# A nanobody on the helical face of a DUF465 protein

The surface covered by this nanobody was mostly helical, with leucines, isoleucines and a tyrosine set among polar and charged side chains. It belonged to a DUF465 domain-containing protein from Pseudomonadota.

Target sequence: MQTEHLDHALEQEFAGHGQTIHNLKVSDPAFKSLLELNHQIWREIHNIENGVTAASDDYLTALRKQRLSILDDVARHISAAEQ

Starting nanobody: QVQLQESGGGLVQAGGSLTLSCAVSGLTFRNYSMGWFRQAPGKEREFVAAIFSRVDFTYYTDSVKGRFTISRDNAKNTVFLQMNSLKPEDTAVYYCAALRGISFSDLKRLDGYDYWGQGTQVTVSS

Structure prediction before any mutation:
């Protein structure tokens, strides 16, 4: 199954940039890799928040910080592509 | 091709210190969490310490807390293990490992890591 839910959630985070995101996913392997990491981390956070996976508060905080760092890099790729 | 190469092992007296290094090439180091494992003669390889990609999060097995410090230098693609107050039971071959996937259970598991070094021997004499 494709990660369409995550792409839609990512589009909400970067509203108005859907075409750029689509183009980068196809043309830029580094950007695609960042999206895959974001999906993996988002899923882990989701599982912890819903009680599927047990983890410490410190670990959950670290995952949230990791995701924000990845999203910062995603934002930089989008900005560079729209210049 | 990905390469992990440990160095800094050797013979040291109990109570002494050693710094292990692991040089990493062939991957985007910033995106990898790194771990150290060790294997004593006749025993299974066991988790020692891990450090997350992109954030200042470290995790240690109980027997090394307060004595060992894992750190990384992303500019040099290198992870370190500072080992202080060494004990004879710390004697082992030490391995570094790299993990792209991020799951808490994977950080401590052998099968959670994608790439491994060949190991460096640490021997602590009494």
């Amino acid at each position: 199954m494709q990660t369409e839910h995550l792409d839609h959630a990512l589009e909400q985070e970067f509203a108005g940039h859907g075409q750029t995101i689509h183009n980068l996913k196809v043309s830029d392997p580094a950007f695609k890799s960042l999206l895959e990491l974001n999906h993996q981390i988002w899923r882990e956070i989701h599982n912890i928040e819903n009680g599927v996976t047990a983890a410490s508060d410190d670990y959950l905080t670290a995952l949230r910080k990791q995701r924000l760092s990845i999203l910062d890099d995603v934002a930089r790729h989008i900005s560079a592509a729209e210049q | 091709q990905v390469q992990l190469q440990e160095s800094g092992g050797g013979l040291v007296q109990a109570g002494g210190s050693l710094t292990l290094s692991c040089a990493v090439s062939g991957l985007t180091f910033r995106n990898y969490s790194m771990g150290w494992f060790r294997q004593a003669p006749g025993k299974e390889r066991e988790f020692v310490a891990a450090i997350f990609s992109r954030v200042d999060f470290t995790y240690y097995t109980d027997s090394v807390k307060g004595r060992f410090t894992i750190s990384r230098d992303n500019a040099k693609n290198t992870v370190f293990l500072q080992m202080n107050s060494l004990k004879p039971e710390d004697t082992a071959v030490y391995y570094c490992a790299a993990l792209r996937g991020i799951s808490f259970s994977d950080l401590k598991r052998l099968d959670g890591y994608d790439y491994w070094g060949q190991g460096t021997q640490v021997t602590v004499s009494s």

All structures and effects on binding came from computation, not from measurement. Each step introduced mutations into the template, meaning the best design up to that point. Residues are numbered sequentially along each chain, without an antibody numbering scheme, and mutations always refer to the binder.

## Step 1: Positions 30 and 103

Lysine was put in place of Arg30, and asparagine in place of Ser103. In CDR1, Arg30 had formed a salt bridge with target Asp73, close to the like charge of target Arg76. In CDR3, Ser103 had grazed target Glu44 and Tyr59.

Predicted affinity fell sharply, and the template was kept. The variant could not be placed reliably, leaving the responsible mutation unclear.

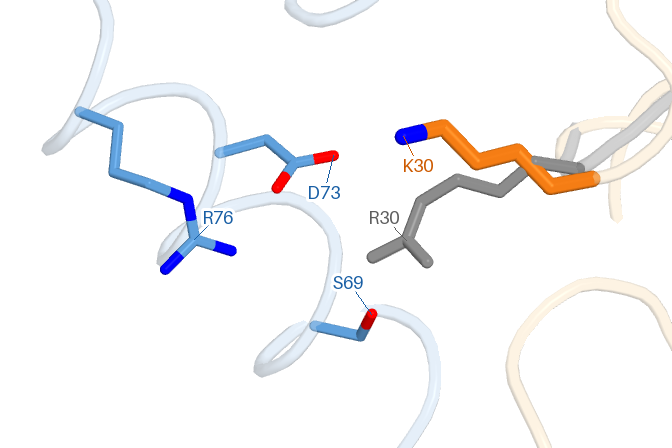
Lysine in place of Arg30, overlaid on the template's pose near target Asp73 and Arg76, with the old side chain gray, the new one orange and target residues blue. Only one of the repeated predictions is pictured each time, with dashes for its possible hydrogen bonds; the description keeps to bonds found in a majority of the models.

## Step 2: Position 57

The only mutation was tyrosine in place of Phe57, a CDR2 residue resting against target Asp58, Tyr59 and Ala62.

Predicted affinity was higher, and the variant became the template. Tyrosine touched the same residues, so the contacts did not explain the gain, though a hydroxyl might suit this partly polar patch.

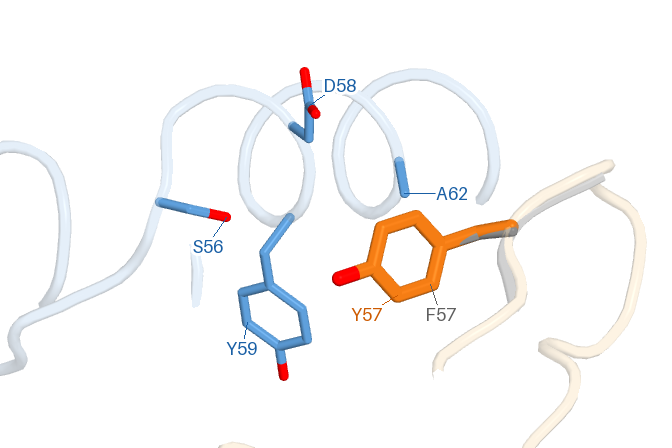
Tyrosine in place of Phe57, beside target Asp58, Tyr59 and Ala62.

## Step 3: Positions 102 and 104

CDR3 received proline in place of Ile102, which had touched target Ile41, and leucine in place of Phe104, which had lain against target Tyr59 and hydrogen-bonded to it through the backbone.

The pair raised predicted affinity and was carried forward. Leu104 preserved both interactions. Pro102 touched target Ile41 and Leu63 and made a backbone hydrogen bond to target Tyr59. Proline may have stiffened the loop favorably, but its effect was not isolated.

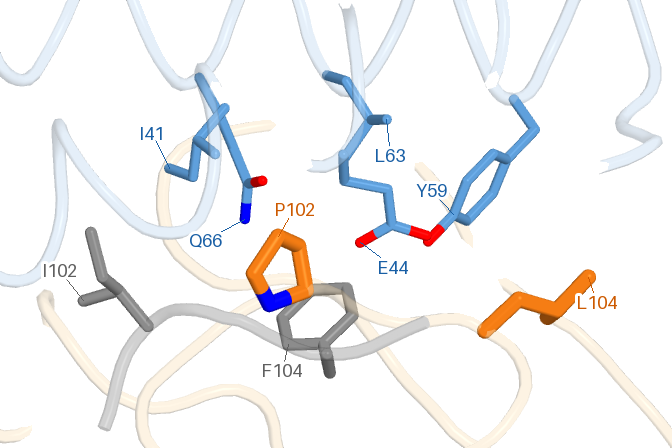
Proline in place of Ile102 and leucine in place of Phe104, near target Ile41, Tyr59 and Leu63, with the old binder overlaid on the new pose.

## Step 4: Positions 33 and 53

Glutamine was tried in place of binder Ser33, with asparagine in place of Ser53. The former serine had only brushed target Gln66; the latter had hydrogen-bonded to it through both backbone and side chain.

Predicted affinity was lower, so the template stood. Gln33 remained marginal, and Asn53 kept only the side-chain bond. Binder Arg54 gained a backbone bond to target Gln66, but Arg100 and Pro102 lost hydrogen bonds, suggesting that the larger residues had shifted the fit.

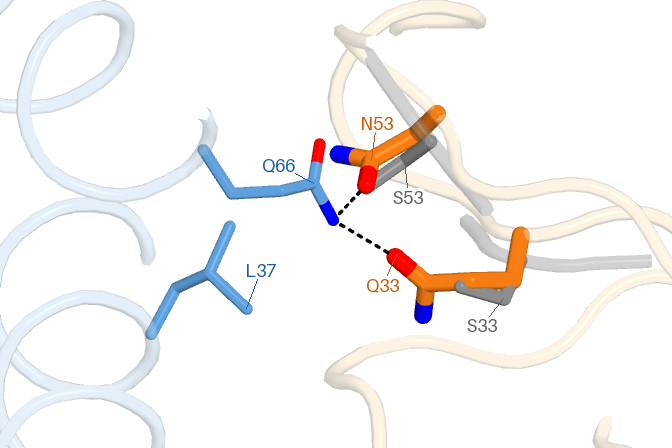
Asparagine in place of Ser53 and glutamine in place of binder Ser33, near target Leu37 and Gln66.

## Step 5: Position 31

This step placed tyrosine in place of Asn31, which had leaned on target Leu37.

The result was lower predicted affinity, and the mutation was set aside. The ring met target Leu34 instead, while binder Arg100 and Pro102 lost hydrogen bonds to target Ser33 and Tyr59, respectively. In this template, the extra bulk apparently unsettled CDR3.

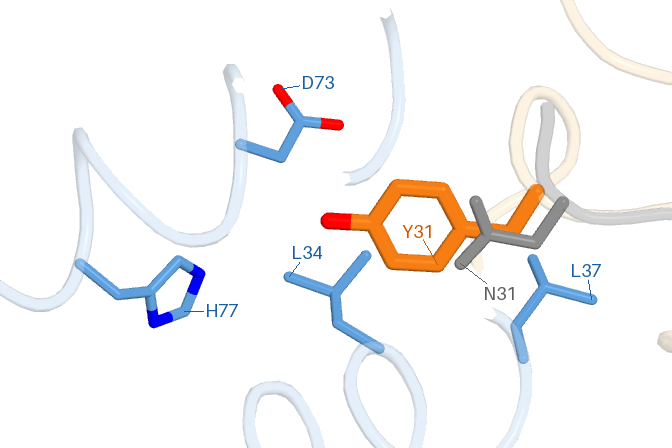
Tyrosine in place of Asn31, near target Leu34 and Leu37.

## Step 6: Positions 31 and 100

Lysine went in place of both Asn31, the neighbor of target Leu37, and Arg100. That arginine had bonded to the backbone of target Ser33 and formed a salt bridge with target Glu36.

Predicted affinity was far lower, and neither mutation was kept. No dependable pose emerged. Lysine preserves arginine's charge but lacks its broad hydrogen-bonding group, and it may also have been unwelcome beside a leucine.

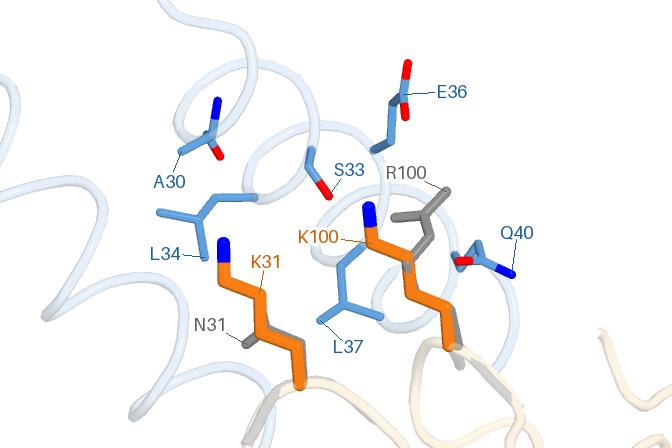
Lysines in place of Arg100 and Asn31, overlaid on the template's pose near target Ser33, Glu36 and Leu37.

## Step 7: Positions 52 and 104

The mutations were leucine in place of Phe52 and tyrosine in place of Leu104. Phe52 had covered target Tyr59, Ala62, Leu63 and Gln66; Leu104 had packed and backbone-bonded against target Tyr59.

With higher predicted affinity, this variant took over as template. Leu52 touched only target Tyr59, and Pro102 lost its backbone bond. Tyr104, however, kept leucine's interactions, reached target Ala55 and added a backbone bond to target Glu44. Its wider reach may have offset those losses.

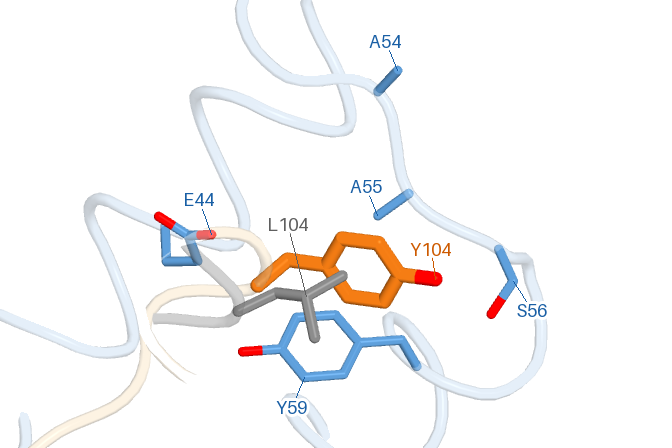
Tyrosine in place of Leu104, among target Glu44, Ala55 and Tyr59.

## Step 8: Positions 52 and 107

Asparagine in place of Leu52 was combined with phenylalanine in place of Leu107. Both leucines had adjoined target Tyr59, Leu107 only faintly.

A steep drop in predicted affinity left the template unchanged. The pose was uncertain, but an amide could have been a poor substitute for nonpolar packing, or the new ring could have crowded CDR3.

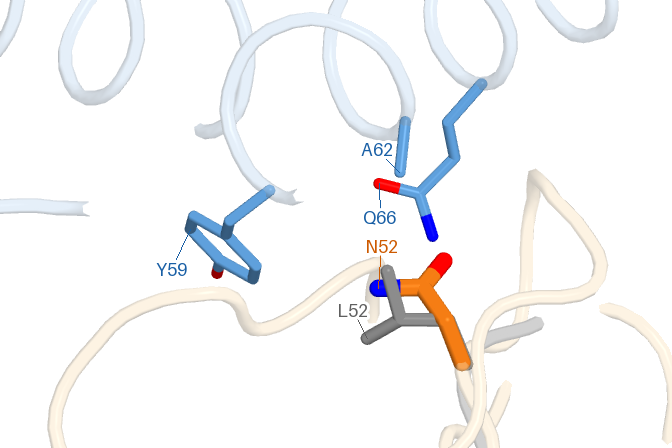
Asparagine in place of Leu52, overlaid on the template's pose near target Tyr59, Ala62 and Gln66.

## Step 9: Positions 57 and 101

Histidine was introduced in place of Tyr57, and arginine in place of Gly101. Tyr57 had rested on target Asp58, Tyr59 and Ala62; Gly101 had skimmed target Leu37 and Gln40.

Predicted affinity rose, and both mutations entered the template. His57 touched target Ala62 and Lys65 and hydrogen-bonded to target Asp58, as binder Tyr59 now did too. Arg101 scarcely met the target. Binder Ser103 gained a backbone bond to target Tyr59, while Arg100 traded its salt bridge for packing on target Leu37. Better pairing with Asp58 plausibly outweighed this and other CDR3 losses.

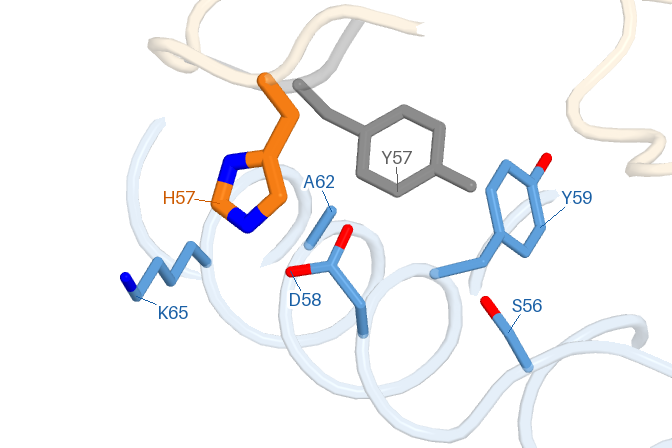
Histidine in place of Tyr57, beside target Asp58, Ala62 and Lys65.

## Step 10: Positions 31 and 54

Tyrosines were set in place of Asn31, still against target Leu37, and Arg54. The arginine had packed along target Ser69 and Ile70, hydrogen-bonded to that serine and formed a salt bridge with target Asp73.

Predicted affinity was essentially unchanged, and the template remained. Tyr31 spread over target Ala30, Ser33 and Leu34, bonding to the Ala30 backbone. Tyr54 touched target Leu34, Ser69, Ile70 and Asp73, hydrogen-bonding to the last. New packing seemed to balance the lost polar interactions.

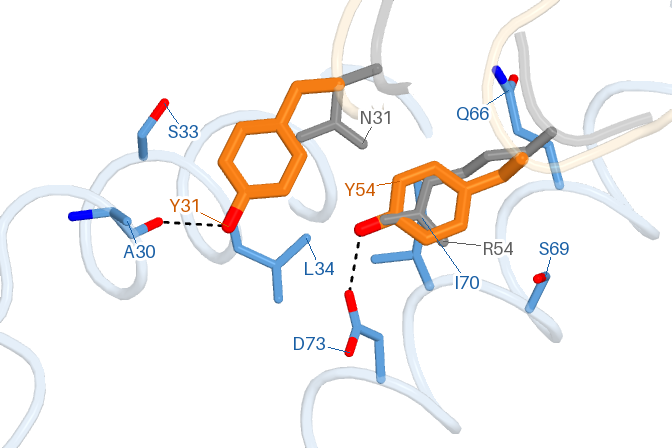
Tyrosines in place of Arg54 and Asn31, near target Ala30, Leu34, Ile70 and Asp73.

## Step 11: Positions 55 and 101

Isoleucine stood in place of Val55, which had nestled against target Lys65 and Gln66, and asparagine in place of Arg101, which had grazed target Gln40.

The variant had much lower predicted affinity and was dropped. Ile55 additionally reached target Ala62, and Asn101 stayed peripheral. Arg100 regained its salt bridge, but Leu52, Arg100 and Pro102 lost packing on target Tyr59, Leu37 and Gln40, respectively. These shifts hardly explained so large a fall.

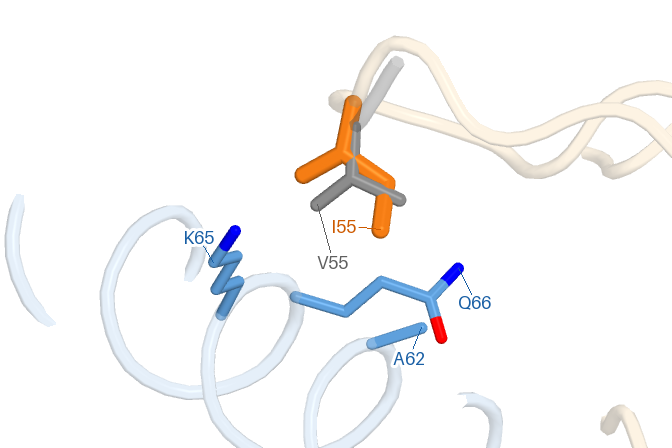
Isoleucine in place of Val55, against target Ala62, Lys65 and Gln66.

## Step 12: Positions 52 and 104

Next came arginine in place of Leu52 and phenylalanine in place of Tyr104. Both old residues had touched target Tyr59, and Tyr104 also target Ala55.

Predicted affinity plunged, and the template was retained. No credible pose was found. Because earlier designs had accommodated Phe104, a charge at the nonpolar position 52 was the likelier cause.

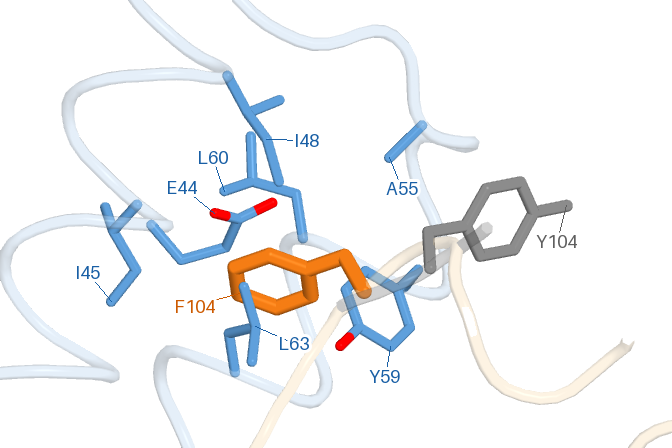
Phenylalanine in place of Tyr104, overlaid on the template's pose near target Glu44, Ala55 and Tyr59.

## Step 13: Positions 33 and 55

Tyrosine in place of binder Ser33 accompanied glutamate in place of Val55. The serine had barely reached target Gln66, while the valine had packed against target Lys65 and Gln66.

Both were discarded, as predicted affinity was far lower. The binder's placement was unresolved. The ring may have lacked room, or glutamate may have fitted poorly despite the nearby lysine.

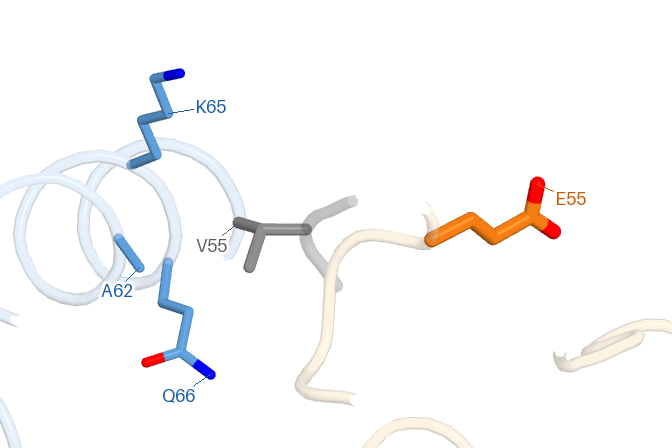
Glutamate in place of Val55, overlaid on the template's pose near target Lys65 and Gln66.

## Step 14: Positions 31, 53 and 54

Tyrosines in place of Asn31 and Arg54 were joined by arginine in place of Ser53. Asn31 had touched target Leu37, Ser53 had bonded to target Gln66, and Arg54 had engaged target Ser69, Ile70 and Asp73.

This combination gave higher predicted affinity and became the template. The tyrosines sat much as in step 10, although Tyr31 now also reached target Leu37 and Tyr54 no longer packed on target Leu34. Arg53 lay against target Leu37 and Gln66, keeping a side-chain bond to the latter. As the only difference from step 10, it accounted for the gain in this setting, probably by supplying packing as well as a polar tip.

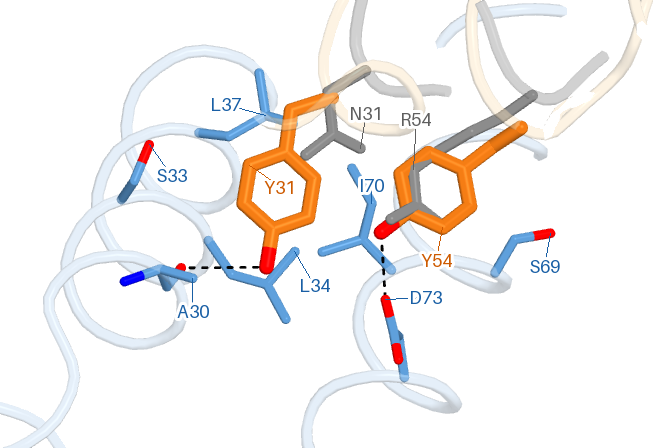
Tyrosines in place of Arg54 and Asn31, along target Ala30, Leu34, Leu37, Ile70 and Asp73.

## Step 15: Positions 31, 55 and 59

Histidine went in place of Tyr31, alanine in place of Val55, and phenylalanine in place of binder Tyr59. Tyr31 had spanned target Ala30, Ser33, Leu34 and Leu37, Val55 had touched target Lys65 and Gln66, and binder Tyr59 had bonded to target Asp58.

Predicted affinity declined, and the template stayed. His31 retained only the leucine contacts, Ala55 made no lasting contact, and Phe59 lacked the hydroxyl needed for the bond. Any of these losses could have contributed.

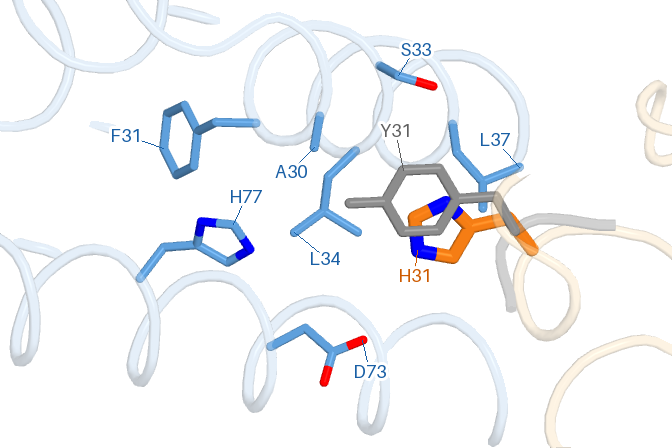
Histidine in place of Tyr31, near target Ala30, Leu34 and Leu37.

## Step 16: Positions 31, 53 and 57

The mutations were tryptophan in place of Tyr31, leucine in place of Arg53, and tyrosine in place of His57. Alongside their packing, the old residues had hydrogen-bonded to the target's Ala30 backbone, Gln66 and Asp58, respectively.

Predicted affinity was much lower, and none was adopted. No trustworthy pose was obtained. Tyr57 had been tolerated earlier, so tryptophan's bulk or leucine's lack of a polar tip seemed more suspect.

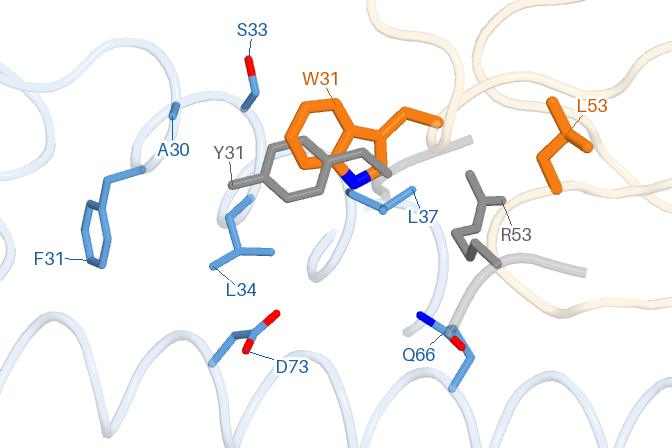
Tryptophan in place of Tyr31 and leucine in place of Arg53, overlaid on the template's pose near target Ala30, Leu37 and Gln66.

## The resulting design

The best design was that of step 14, with a confidently modelled interface and far higher predicted affinity than the start. It carried the mutations Tyr31, Leu52, Arg53, Tyr54, His57, Arg101, Pro102 and Tyr104.

Final nanobody: QVQLQESGGGLVQAGGSLTLSCAVSGLTFRYYSMGWFRQAPGKEREFVAAILRYVDHTYYTDSVKGRFTISRDNAKNTVFLQMNSLKPEDTAVYYCAALRRPSYSDLKRLDGYDYWGQGTQVTVSS

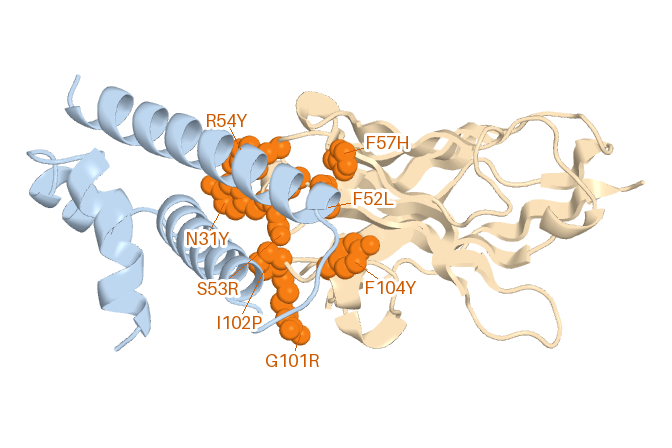
The final complex, with the target pale blue, the binder pale orange and side chains differing from the start shown as orange spheres.

## What the predictions favored

The predictions favored side chains that both packed against the helices and offered a hydrogen bond. Binder Arg53 did so at target Leu37 and Gln66, and Arg100 at target Leu37 and Ser33. Tyr31 covered target Ala30, Leu34 and Leu37, while Tyr54 joined target Ile70 and Asp73, but these tyrosines were part of a gain only alongside Arg53.

Around target Tyr59, the preferred arrangement was nonpolar Leu52, aromatic Tyr104 and a backbone bond from Ser103, with Pro102 against nearby target Ile41. Target Asp58 was served by the polar rings of binder His57 and Tyr59, and compact Val55 fitted against target Lys65 and Gln66.

The predictions argued against polar or charged residues at binder position 52, enlarging binder Ser33, replacing Val55, and lysine in place of Arg30 or Arg100. Each was tried only alongside other mutations, so these cautions remained tentative.